The binder covers a surface of the Roadblock/LC7 domain from Dermatophilus congolensis that spans helical faces, a loop near the N terminus, and a second loop with neighbouring strand residues. It is a helical minibinder of 88 residues. All structures and binding effects described here are computed, and none is measured.

Target sequence: MTSLMHTGNVPAAETSEWDMETDTETVSKLEEIGTATLPILESLAERLPTLEGAMLCTADGYNLCALGLESYQVGRLAAMTSTMFSVSNGAIDAITSDDKEASPLEQVTLKSGDSQYMIYPIQHDQLGYLLMSMWAQEITLGEFLMEAKISARELTRLVQIEDL

Starting binder sequence: GRWKVFKKIIENRADEESEEAKERALEMLDQVLSALRDGSLSKEEALERIYDILERLIDSFPFDLRLIIGLKMKEVAEAIAKIRAARQ

At the start, binder R2 forms a salt bridge with target D60 and a hydrogen bond to the backbone of target L127. Binder helix 1 lies along target D23, V27, L30, G61 and Y62, while helix 4 covers target R76, A79, M80, T83 and S86. Binder W3, L33, L36, K43 and L47 surround target W18. All mutations are in the binder, and each mutant is built on the running best, initially this design.

Consider the mutant K8->R/L33->M/D64->L, which is predicted to hurt binding severely. The original side chains, in helices 1, 2 and 4, rest on target V27 and Y62, on W18, and on R76, respectively. The mutant cannot be placed reliably on the target, and no single mutation can be blamed.

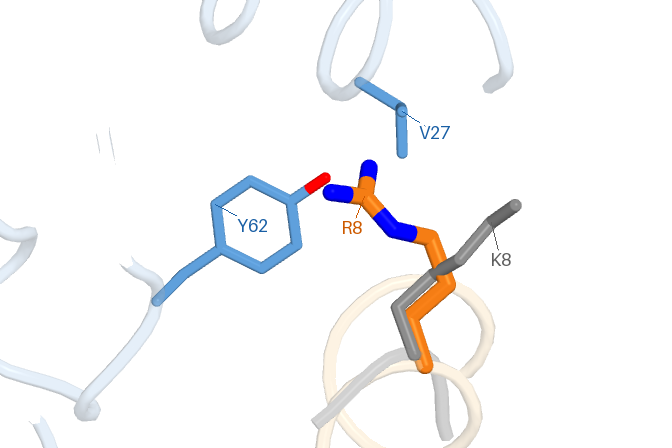
K8->R overlaid on the earlier pose near target V27 and Y62, with the old side chain gray, the new one orange and target residues blue. Here and below, any dashes link polar atoms that lie close in one sampled model; the description keeps to bonds found in a majority of the models.

Predicted affinity following K43->S, in helix 3, is about level with the running best. Serine touches target W18 as lysine does, while binder W3 moves from W18 to target M20. A long, charged side chain appears unnecessary here, and the starting design is retained.

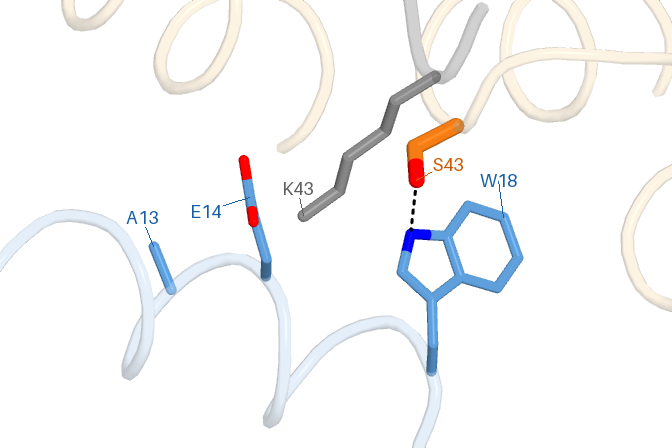
K43->S with target A13, E14 and W18.

L36->Q in helix 2 leaves modelled binding essentially as it is. Glutamine keeps leucine's packing on target W18 and adds a hydrogen bond to it; the pose shifts, and binder L71 reaches target T83. The new bond may merely offset the loss of hydrophobic character, and the mutation is not kept.

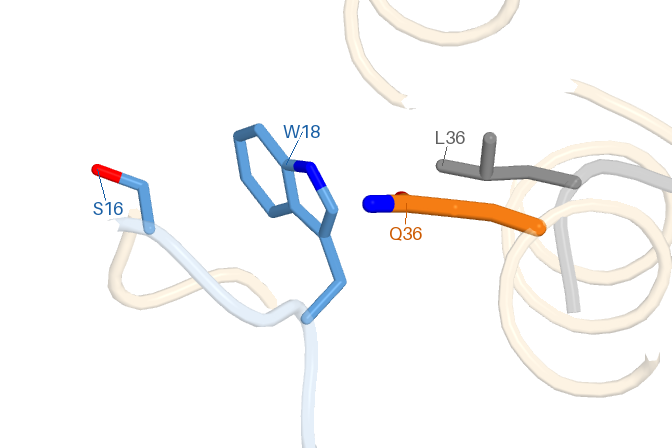
L36->Q with target S16 and W18.

Upon G39->P, the complex is predicted to form much more readily. Neither residue makes a steady target contact from this loop between helices 2 and 3. The pose shifts, however: binder K4 gains a hydrogen bond to target T24, binder L67 meets target A79, and binder L71 moves from target S86 to S82. Proline restricts a backbone that glycine leaves flexible, so it may act by steadying the flanking helices. This mutant becomes the running best.

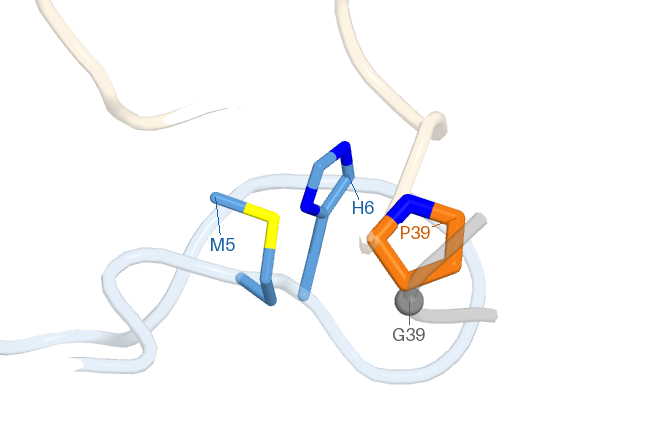
G39->P with target M5 and H6.

Relative to the running best, R2->F/W3->F/K8->E is expected to disfavor complex formation strongly. No dependable pose emerges. The mutations remove the arginine that bonds to target D60 and L127, shrink the ring lying on target W18, and reverse the charge of a lysine that now pairs with target E31. Any of these could contribute.

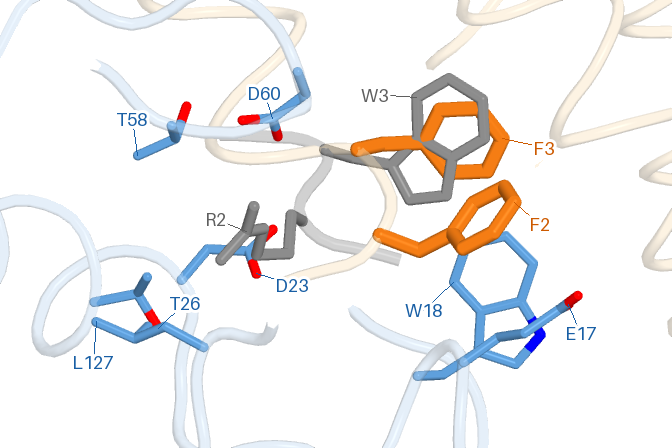
R2->F and W3->F overlaid on the earlier pose, near target W18, D23, D60 and L127.

With R49->K, the binder is likely on par with the running best in predicted affinity. This helix 3 position has no lasting contact with the target in either form, and the charge is conserved. The mutation is set aside.

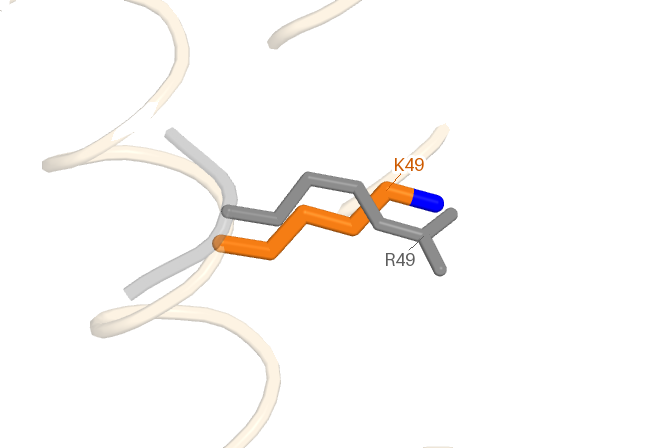
R49->K, with no target residue close enough to draw.

The mutation I58->K, also in helix 3, is predicted to help binding. Neither side chain engages the target steadily, but binder I68 gains packing on target G61 and binder R13 leaves target G75. The effect is presumably indirect, and the contacts do not reveal its cause. K58 joins P39 in the running best.

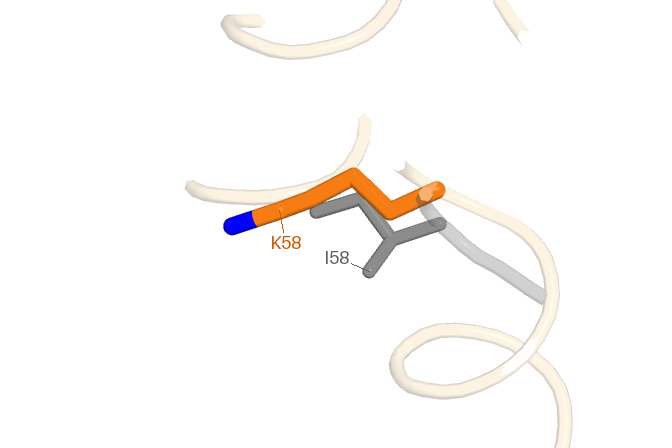
I58->K, with no target residue near enough to be shown.

Computed affinity following R2->V drops sharply. Valine in this N-terminal loop only grazes target D23 and T26, and can form neither the salt bridge to D60 nor the side-chain hydrogen bond to the L127 backbone. The pose shifts, and binder W3 and K4 lose their backbone hydrogen bonds to target D23. Arginine thus seems to help seat the start of helix 1.

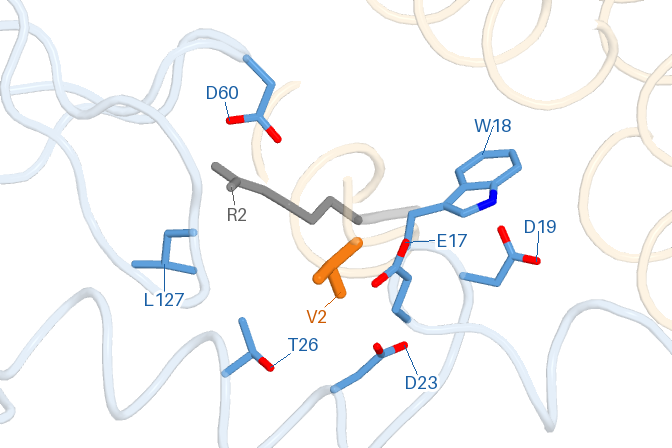
R2->V with target D23, T26, D60 and L127.

K4->T/V5->I/D38->Y leaves predicted binding about where it stands. In helix 1, threonine packs on target D23 and T26 but lacks lysine's hydrogen bonds to D23 and T24, while isoleucine adds target D60 to valine's partners, L30 and Y62. Loop position 38 stays off the interface. In the shifted pose, binder R2 gives up target D60 and L127 for a salt bridge and backbone hydrogen bond with target E17, suggesting that another acidic partner can serve. None of these mutations is kept.

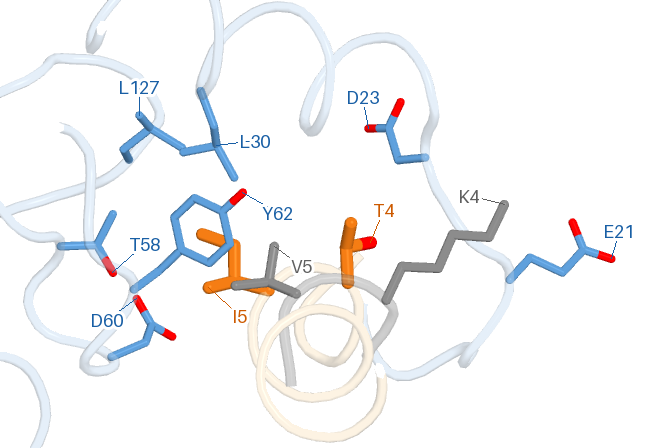
K4->T and V5->I with target D23, L30, D60 and Y62.

Upon R13->K, the modelled complex forms less readily. Arginine in this loop lies near the like charge of target R76, whereas lysine rests on target G75. Binder D64 gains a salt bridge with R76, and binder I68 loses its packing on target G61. The charges look better arranged, so the contacts give no clear account of the decline, and arginine stays in the running best.

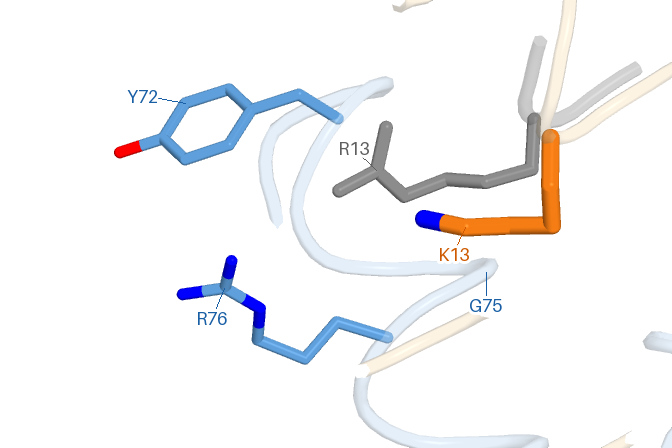
R13->K with target Y72, G75 and R76.

Relative to the running best, E16->L is predicted to disfavor the complex markedly. The loop glutamate only brushes target S71 and Y72, and leucine holds no steady contact. As the pose shifts, binder K43, L67 and I68 lose target W18, A79 and G61, respectively, while binder R13 settles on target G75 and R76. The cost may stem from this rearrangement, though its origin is unclear.

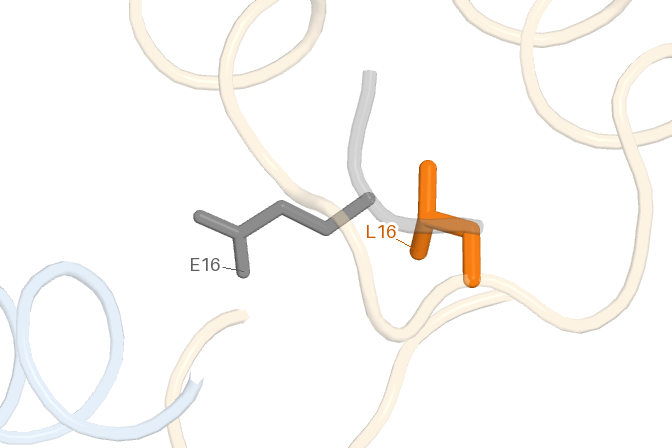
E16->L, with the old binder overlaid on the new pose and no target residue close enough to draw.

With W3->D, the binder is likely far looser in the model. Aspartate still touches target W18, but the backbone hydrogen bond to D23 disappears. The pose shifts, and binder K4 loses its hydrogen bonds to target D23 and T24. A small carboxylate is probably a poor substitute for an aromatic ring beside this acidic stretch of the target.

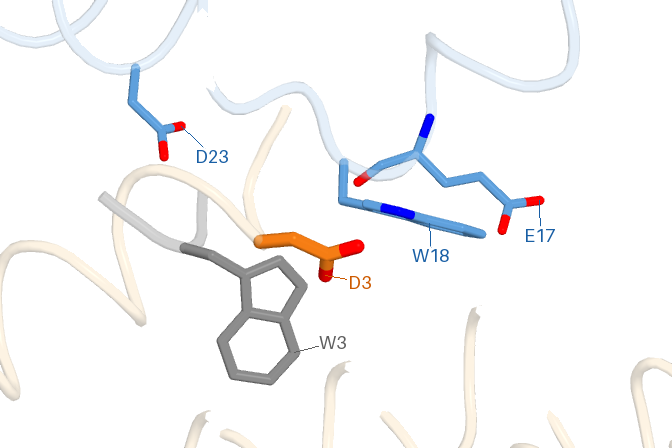
W3->D with target E17, W18 and D23.

Next is W3->E, which is predicted to hurt binding greatly. Glutamate also reaches target W18, yet the pose moves and the same hydrogen bonds from binder positions 3 and 4 vanish. Extra length does not rescue the acid, which points to the negative charge, the missing ring, or both.

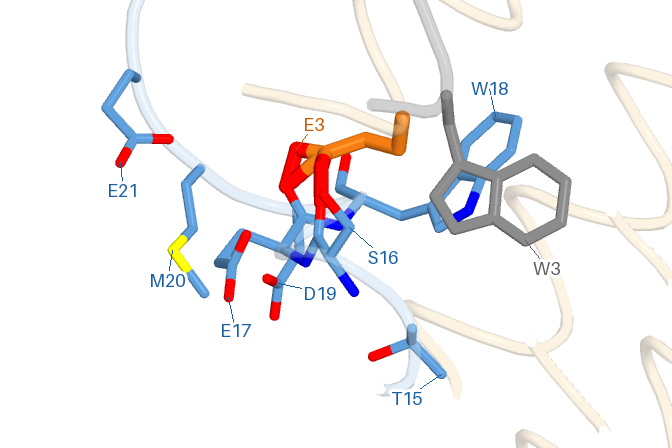
W3->E with target E17, W18, D19 and M20.

Predicted affinity following K8->M decreases. Lysine in helix 1 packs on target Y62 in the running best, and methionine packs on both V27 and Y62, so lost packing is not the explanation. The positive charge may matter, since target E31 lies nearby and pairs with K8 in an earlier pose.

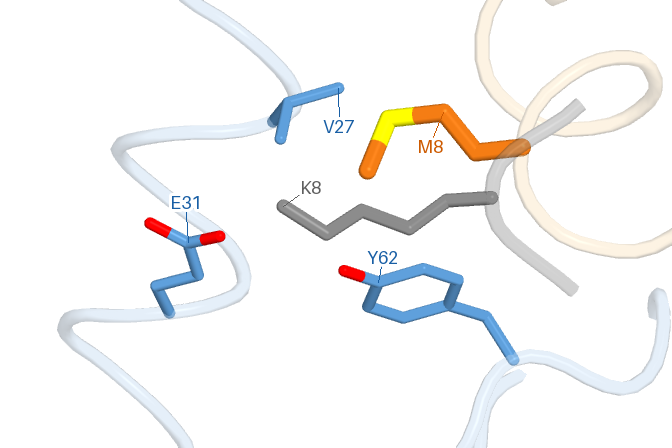
K8->M with target V27, E31 and Y62.

L71->E in helix 4 greatly weakens computed binding. Leucine packs against target D60 and S82, whereas glutamate makes only glancing contact with S86. In the displaced pose, binder R2, D64 and L67 lose target L127, R76 and A79, respectively. A carboxylate next to D60 is plausibly repelled, and is costly to bury where a nonpolar side chain fits.

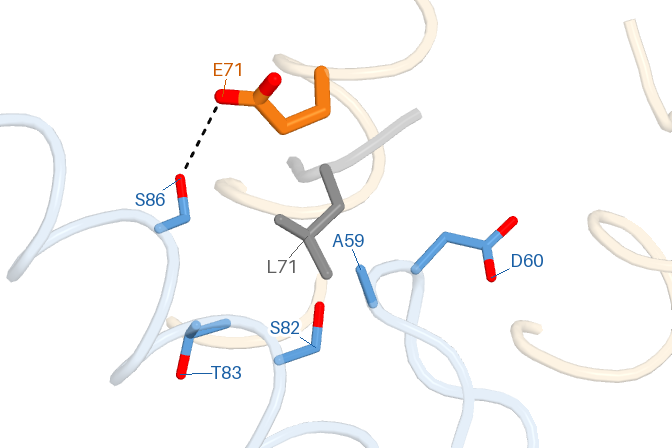
L71->E with target D60, S82 and S86.

Upon K4->L/R13->K/E16->Y, the complex is predicted to form more readily. Leucine keeps the backbone hydrogen bond to target D23 and packs on D23, T24 and V27, giving up lysine's contact with M20 and hydrogen bond to T24. Neither K13 nor Y16 contacts the target steadily, and position 13 no longer crowds target R76. The pose shifts: binder K8, D15 and L33 gain target V27, Y72 and W18, respectively, while binder V5 leaves target L30 and binder K43 and L47 leave W18. Leucine may suit the nonpolar V27, but no mutation can be credited separately, and R13->K alone is unfavorable. All three enter the running best.

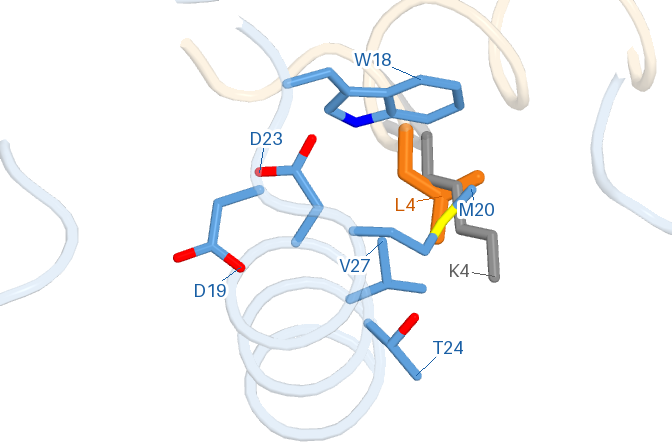
K4->L with target M20, D23, T24 and V27.

Relative to the running best, R2->K is expected to disfavor complex formation heavily. Lysine packs on target L127 but makes neither the hydrogen bond to its backbone nor the salt bridge to D60. Binder L71 also loses target D60, and binder E75 comes close to that like charge. Positive charge alone seems insufficient; arginine's longer reach and branched guanidinium group probably let it engage both partners at once.

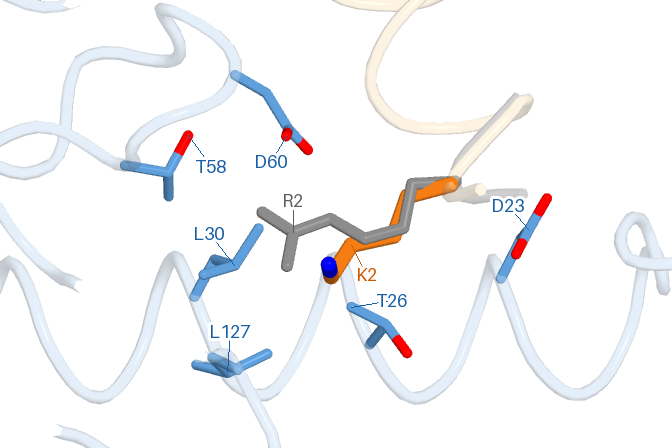
R2->K with target D23, T26, D60 and L127.

With A14->F, predicted affinity is likely close to that of the running best. Alanine in this loop skims target S71 and Y72, and phenylalanine packs on both, while binder K43 loses target E17. Added bulk at this edge brings no evident benefit, and the mutation is not adopted.

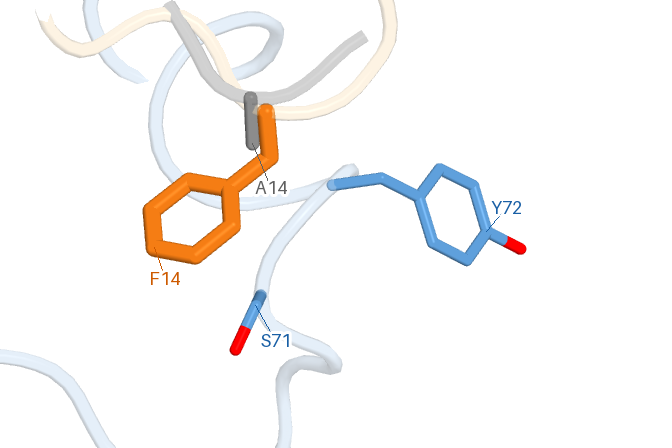
A14->F with target S71 and Y72.

The best design overall carries K4->L/R13->K/E16->Y/G39->P/I58->K. It has a confidently modelled interface and is predicted to bind far better than the starting design.

Final binder sequence: GRWLVFKKIIENKADYESEEAKERALEMLDQVLSALRDPSLSKEEALERIYDILERLKDSFPFDLRLIIGLKMKEVAEAIAKIRAARQ

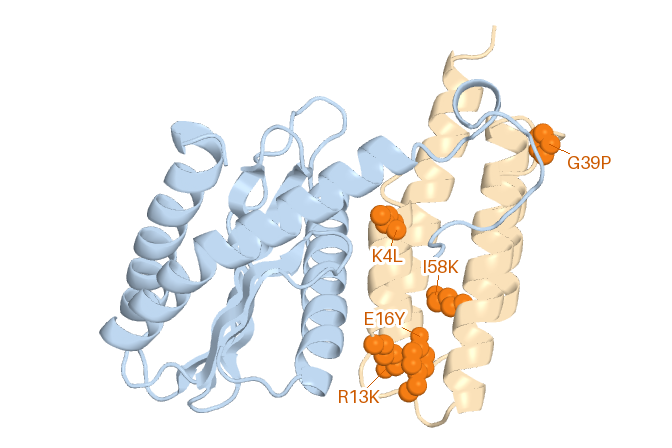
The final complex, with the target pale blue, the binder pale orange and the side chains that differ from the start as orange spheres.

Against this target, the predictions favor arginine at binder position 2, reaching target D60 and the L127 backbone, and tryptophan at position 3, lying on target W18. They also favor lysine at position 8, over target V27 and Y62, and leucine at position 71, against target D60 and S82. Nonpolar L4, V5 and I9 follow the target's V27, G61 and Y62, and F63, L67 and I68 cover its A79, M80 and T83, although none of these is tested alone. Binder positions 14, 36 and 43 tolerate the substitutions tried, while P39 and K58 improve predicted binding without steady target contact.

The predictions argue against acids at binder positions 3 and 71, valine or even lysine at position 2, methionine at position 8, and leucine at position 16. Lysine at position 13 is supported only alongside L4 and Y16. An extra hydrogen bond or packing contact does not by itself raise predicted affinity, and the favored designs keep helix 1 hydrogen-bonded to target D23 and helix 4 seated on target A79.